Q: The target is a DUF1937 family protein from Azospirillum, possibly a single domain of it: MSFWYLATPYSLYAGGIDAAFRAACEQAAILLRSGIAVLSPIAHSHPISIHGGIDPLSHAIWLKADAPFMAAANGLIVCKLPGWTESYGVAEEIKAFEAMGKRVHYMQPGVVPAALLPDPEVLTATTCPLEMLG

The starting design is a 63-residue minibinder: PTLTAELTDDLREAAEEDNNAEATIWAVFAGDAIRDDPNADPDDIRDFLTIIRDYAERRRRRQ

Folding the sequences together gives this model.
Amino acid sequence: MSFWYLATPYSLYAGGIDAAFRAACEQAAILLRSGIAVLSPIAHSHPISIHGGIDPLSHAIWLKADAPFMAAANGLIVCKLPGWTESYGVAEEIKAFEAMGKRVHYMQPGVVPAALLPDPEVLTATTCPLEMLG
Amino acid sequence: PTLTAELTDDLREAAEEDNNAEATIWAVFAGDAIRDDPNADPDDIRDFLTIIRDYAERRRRRQ
């Protein structure tokens, strides 16, 4: 079982953190529809912060919440949304994944990295993803 | 407790559990917290460095 960790900008995103949340969800959905198991930490943390009453910009709380998921992830996907090069969080995620020796893939918004798509041989063996569960 | 001290404690716990992936993450986070804090307590820096060196040595000996 494996999934990818999706890095996108948050605190400095143009339009604010709600816009950052929507952008993260949109990019995660694109990857999920293409058969790529992905976890967006922003899609997870933003609604918890809003509805659970946690400061969405609390560095310590969210680093501690994220670390187990980063450790479990197969690797990192960095979506090049505007501001990604200036994002402290994205930079820290890249450093951590590289230090763990895990792969870091980059994607343009809306463009699924071809290297992450399911193996054509698996798809042509008449096995669908649901039939492989078991 | 400072951010550096909290992250160093998380590093210590991961190292004690021999959870290399989490220890690596916490080492990156704690190291960046030290670098980014001009008022970092020298005792916290020493603790951080000691934990990293001790953990790396323990892992090397187990191989």
């Amino acid at each position: 079982m494996s999934f990818w960790y999706l890095a996108t900008p948050y605190s400095l995103y143009a339009g604010g953190i709600d816009a950052a949340f929507r952008a993260a969800c949109e990019q995660a959905a694109i990857l999920l529809r293409s058969g790529i198991a992905v976890l967006s930490p922003i899609a997870h943390s933003h609604p918890i912060s809003i509805h659970g009453g946690i400061d969405p910009l609390s560095h310590a709380i969210w680093l501690k919440a994220d670390a187990p998921f980063m450790a479990a992830a197969n690797g990192l996907i960095v979506c090049k949304l505007p501001g990604w090069t200036e994002s402290y969080g994205v930079a820290e995620e890249i450093k951590a994944f590289e230090a763990m020796g895990k792969r870091v893939h980059y994607m343009q918004p809306g463009v699924v990295p071809a290297a992450l798509l399911p193996d054509p041989e698996v798809l042509t063996a008449t096995t669908c993803p649901l039939e492989m569960l078991g | 407790p400072t951010l550096t001290a909290e992250l160093t404690d998380d590093l210590r716990e991961a190292a004690e559990e021999d959870n290399n992936a989490e220890a690596t993450i916490w080492a990156v986070f704690a190291g960046d917290a030290i670098r980014d804090d001009p008022n970092a307590d020298p005792d916290d820096i020493r603790d951080f460095l000691t934990i990293i060196r001790d953990y790396a040595e323990r892992r090397r000996r187990r191989q």

Where do they meet?

A: Two binder helices lie against a largely helical target surface. It offers nonpolar Ala60, Leu63, Ala67, Met70, Ala71, Ala96, Ala99 and Met100, alongside charged Lys64, Glu92 and Lys95. Binder residues discussed here are numbered below 50, target residues above. All structures and outcomes are computed, with no experimental confirmation. Each trial is compared with the parent sequence, the best design so far.

Q: The binder's Phe29 rests on the target's Leu63, Met70 and Glu92. What does Phe29 to Ile do?

A: It ranks lower. Ile keeps those partners and adds Ala96, but binder Leu7 loses Leu63. A branched side chain may seat the helices less well than a flat ring.

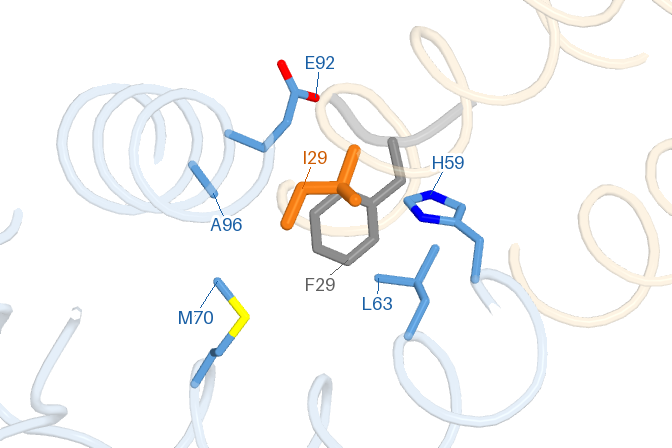
Phe29 to Ile near Leu63, Met70, Glu92 and Ala96, with the old side chain gray, the new one orange and target residues blue. Throughout, dashed lines are the polar contacts of just the one model drawn; the discussion ignores those that don't recur across predictions.

Q: Ala21 touches target Ala71, and Asp36 hydrogen-bonds to target Tyr88. What about Ala21 to Pro with Asp36 to Val?

A: The pair is predicted to diminish binding sharply, and no reliable complex emerges. Proline may disturb the helix, and valine cannot form that hydrogen bond. Either could be responsible.

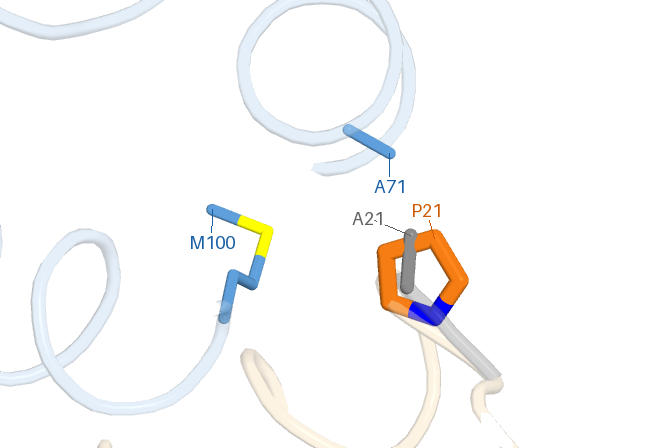
Ala21 to Pro beside target Ala71 and Met100.

Q: Next are Phe29 to Tyr, against Leu63, Met70 and Glu92, and Asp32 to Lys, where the aspartate sits near Glu92 and forms a salt bridge with Lys95.

A: This ranks far lower, with the binder's placement uncertain. Lysine would face a like charge in target Lys95, and tyrosine's hydroxyl may suit the nonpolar patch poorly.

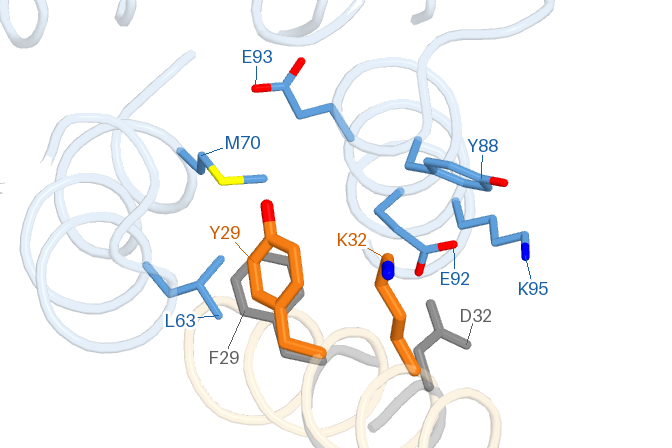
Phe29 to Tyr and Asp32 to Lys among target Leu63, Met70, Glu92 and Lys95.

Q: Glu6 grazes Ala60, Glu22 grazes Pro68 and Ala71, and Arg35 lies near the similarly charged Lys95. What of Glu6 to Lys, Glu22 to Val and Arg35 to Met?

A: Together they are predicted to diminish binding greatly, leaving no dependable pose. Such marginal contacts do not explain the drop.

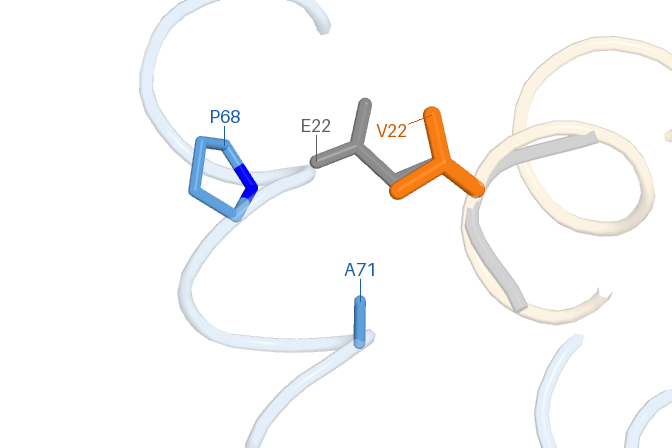
Glu22 to Val beside target Pro68 and Ala71.

Q: Asp10 forms a salt bridge with target Lys64. How does Asp10 to Phe fare?

A: It ranks far higher and becomes the parent sequence. The ring lies against Lys64, binder Glu13 takes over the salt bridge, and Glu6 settles onto Ala60. Lysine has a long hydrocarbon stem, so the binder probably gains by covering it while still pairing with the charged tip.

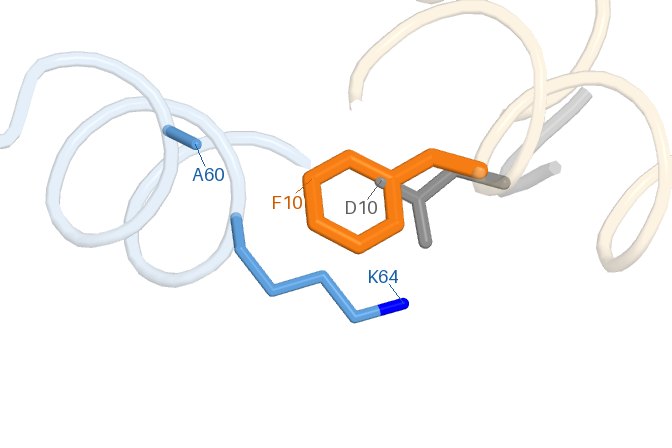
Asp10 to Phe near target Ala60 and Lys64.

Q: Phe10 and Glu13 now share Lys64, while Glu22 brushes Ala67, Pro68 and Ala71. What follows from Phe10 to Ile, Glu13 to Gly and Glu22 to Lys?

A: The variant ranks much lower and has no trustworthy placement. Losing both ring and salt bridge at Lys64 is a plausible cause, though glycine may also loosen the helix and the charge reversal may contribute.

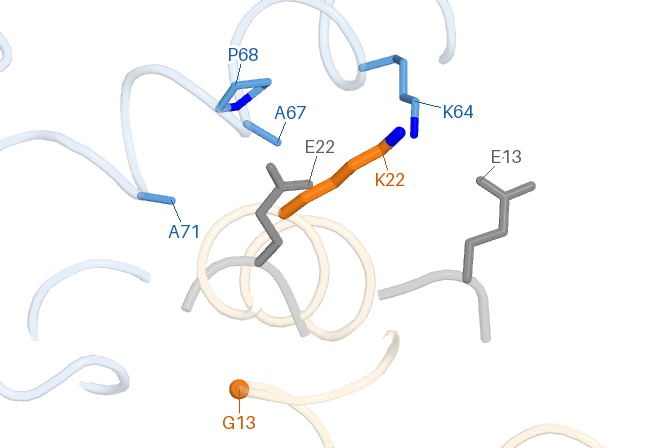
Glu22 to Lys and Glu13 to Gly, laid onto the parent's pose, with target Lys64, Ala67, Pro68 and Ala71.

Q: Leu3 contacts His59 and Ala60, Phe10 covers Lys64, and Arg35 neighbors Lys95. What about Leu3 to Arg, Phe10 to Gly and Arg35 to Met?

A: They are predicted to diminish binding. Arg3 keeps only His59, and Gly10 and Met35 make no stable contact. Binder Asp32 and Asp36 gain contacts with Tyr88, but Leu7, Trp26 and Phe29 each lose nonpolar packing, which likely costs more.

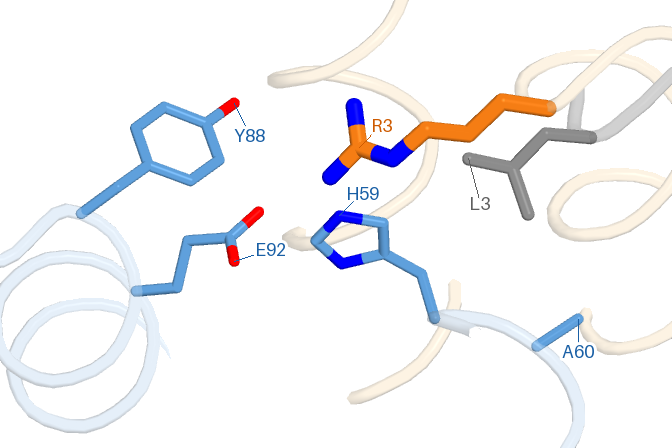
Leu3 to Arg, with target His59, Ala60, Tyr88 and Glu92.

Q: Ala21 sits on Ala71, and Asp32 lies between Glu92 and Lys95. How do Ala21 to Met and Asp32 to Glu compare?

A: They rank lower. Met21 extends to Met100 and Lys102, while Glu32 keeps the Lys95 salt bridge and leaves Glu92. These contacts look favorable and do not account for the result.

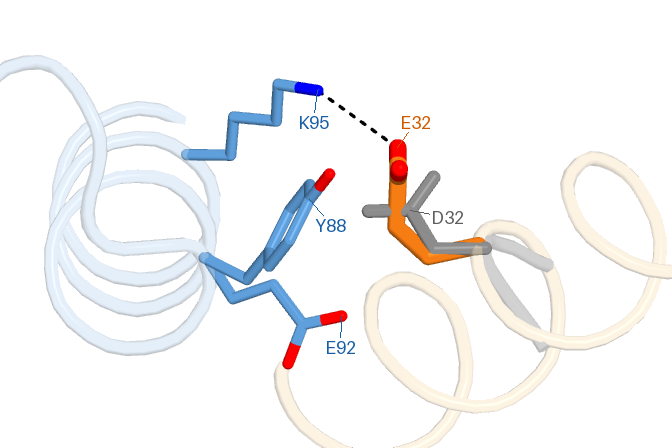
Asp32 to Glu near target Tyr88, Glu92 and Lys95.

Q: With Glu6 on Ala60 and Ala21 on Ala71, what do Glu6 to Gln and Ala21 to Asn do?

A: They are predicted to boost binding, and both carry forward. Gln6 stays on Ala60. Asn21 touches Ala71 and Met100 and hydrogen-bonds to the Ala71 backbone. That bond may anchor this end of the helix, although neither mutation is tested alone.

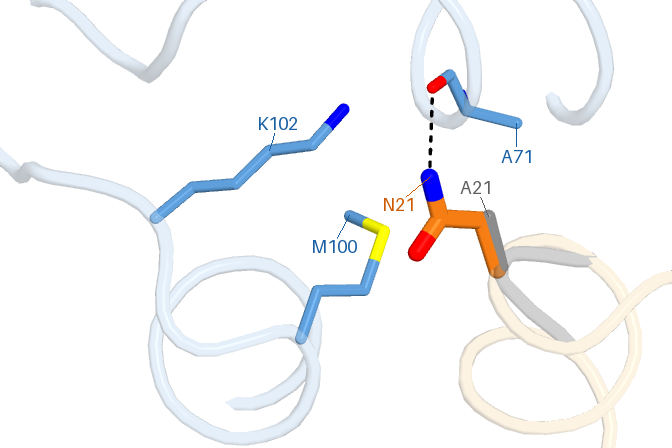
Ala21 to Asn beside target Ala71, Met100 and Lys102.

Q: Leu3 meets His59 and Ala60, Thr24 meets Ala99 and Met100, and Ile25 nestles among Ala67, Met70, Ala71 and Met100. What about Leu3 to Phe, Thr24 to Lys and Ile25 to Thr?

A: The trio ranks far lower, and the model cannot place it convincingly. Putting a charge and a hydroxyl against this nonpolar surface is the likeliest problem.

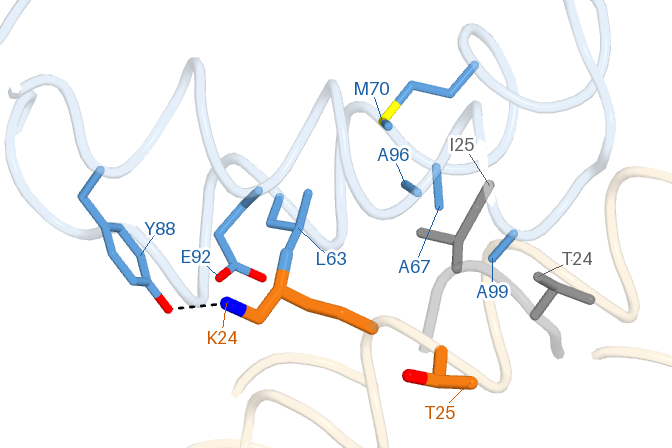
Ile25 to Thr and Thr24 to Lys, with target Ala67, Met70, Ala96 and Ala99.

Q: Trp26 spans the target's Leu63, Lys64 and Ala67. What does Trp26 to Tyr do?

A: It is predicted to diminish binding substantially. Tyr26 no longer reaches Lys64. Binder Leu3, Gln6 and Leu7 lose contacts at Ala60 or Leu63, while binder Asp47 and Phe48 move in. The smaller ring seems to let the binder shift.

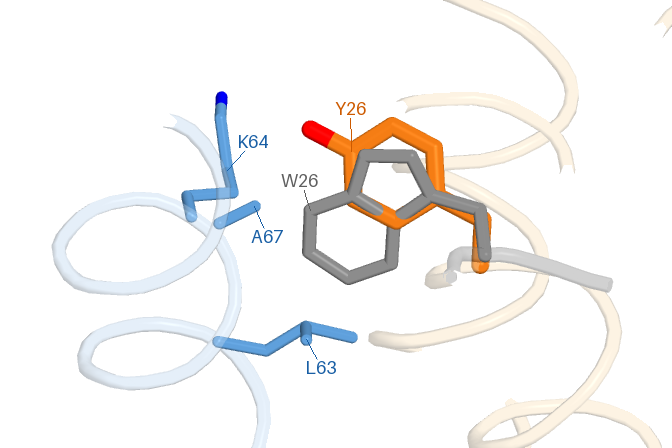
Trp26 to Tyr against target Leu63, Lys64 and Ala67.

Q: Now Trp26 to Tyr comes with Leu7 to Tyr and Thr24 to Ile. Leu7 touches Leu63, and Thr24 touches Ala99 and Met100.

A: This ranks higher, and all three enter the parent sequence. Tyr7 covers Ala60 and Leu63, Ile24 keeps threonine's partners, and Tyr26 holds Leu63 and Ala67. Binder Glu22 gains Pro68, while Phe29 loses Met70. Since Tyr26 alone ranks far lower, its companions presumably compensate, through more bulk at 7, a less polar surface at 24, or both.

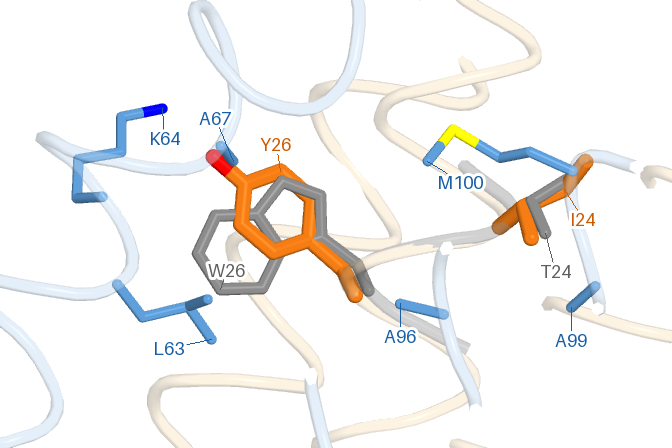
Trp26 to Tyr and Thr24 to Ile, with target Leu63, Ala67, Ala99 and Met100.

Q: Glu13 pairs with Lys64, Tyr26 lies on Leu63 and Ala67, and Val28 on Lys95 and Ala96. What of Glu13 to Asp, Tyr26 to Leu and Val28 to Leu?

A: They rank much lower, with no credible docking. Aspartate may fall short of Lys64, Leu26 lacks a ring, and Leu28 may crowd Ala96. The effects cannot be separated.

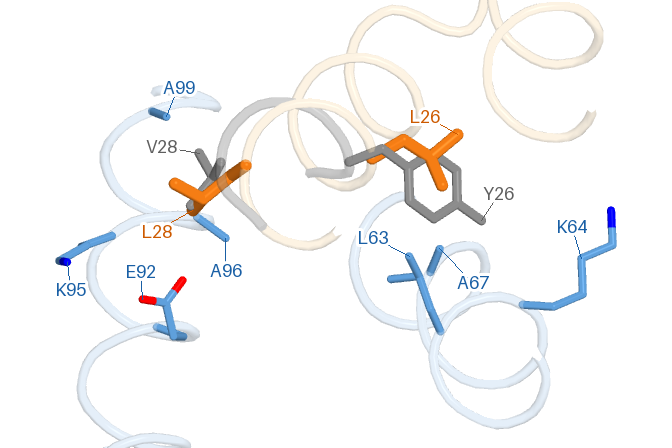
Val28 to Leu and Tyr26 to Leu, with target Leu63, Ala67, Lys95 and Ala96.

Q: Tyr7 covers target Ala60 and Leu63. What about Tyr7 to Asn?

A: It is predicted to diminish binding. Asn7 only skims Leu63, though binder Asp36 gains packing on Tyr88. A small polar side chain apparently leaves this patch poorly covered.

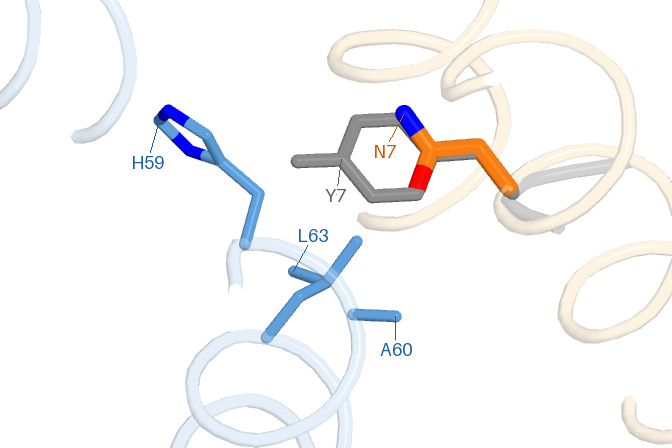
Tyr7 to Asn near target His59, Ala60 and Leu63.

Q: Leu3 rests on His59 and Ala60. And Leu3 to Ala?

A: It ranks about the same, so the parent sequence stays. Ala3 makes no lasting contact, suggesting that leucine contributes little here.

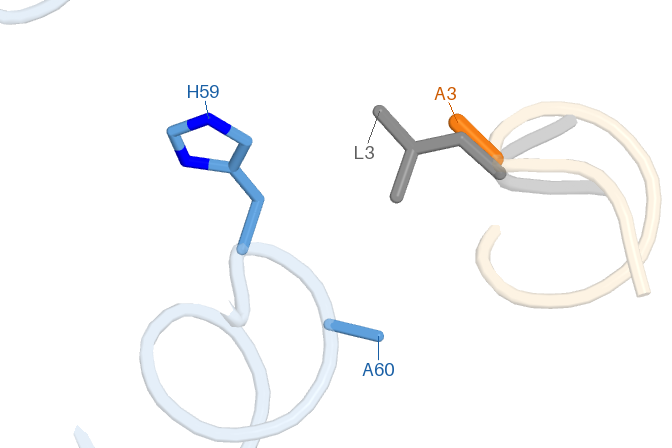
Leu3 to Ala beside target His59 and Ala60.

Q: Glu13 pairs with Lys64, and Phe29 touches Leu63 and Glu92. What do Glu13 to Ala and Phe29 to Gln do?

A: Predicted binding diminishes greatly. The salt bridge disappears, Gln29 keeps the ring's partners, and binder Val28 loses Ala96. The lost charge pair and the polar amide beside Leu63 could both matter.

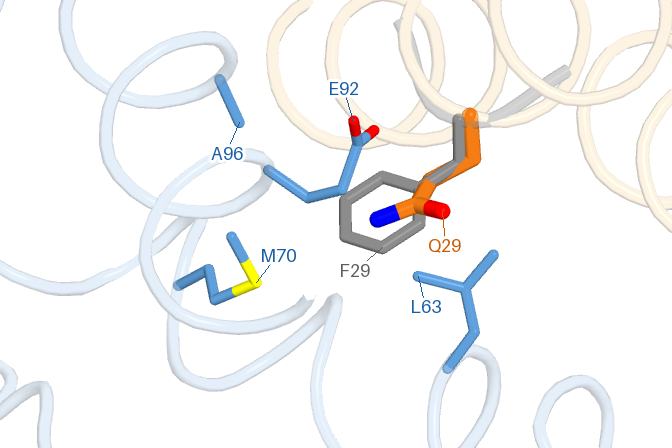
Phe29 to Gln among target Leu63, Met70, Glu92 and Ala96.

Q: Which design is best overall?

A: The one carrying Gln6, Tyr7, Phe10, Asn21, Ile24 and Tyr26. It ranks far higher than the start, with a confidently predicted interface: PTLTAQYTDFLREAAEEDNNNEAIIYAVFAGDAIRDDPNADPDDIRDFLTIIRDYAERRRRRQ

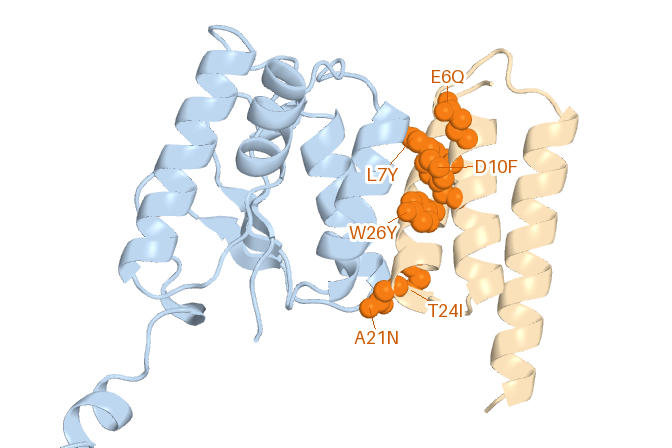
The final complex, target pale blue and binder pale orange, with side chains that differ from the start as orange spheres.

Q: What does this target want from a binder?

A: The predictions favor broad nonpolar coverage with polar anchors at its edges. Single mutations support aromatic rings at binder position 7 over Ala60 and Leu63, at 10 over Lys64, and at 29 beside Leu63. Position 26 appears to need a large ring, with tyrosine favored only alongside Tyr7 and Ile24.

Less directly, they favor compact nonpolar side chains at 24, 25 and 28, against the target's alanines and methionines. The apparent anchors are Glu13 to Lys64, Asn21 to the Ala71 backbone, Asp32 to Lys95 and Asp36 to Tyr88. Position 3 tolerates alanine.

The predictions argue against shrinking those rings in isolation and, more tentatively, against removing the salt bridges, putting proline or glycine in the contact helices, or placing charges and small polar groups on the nonpolar center.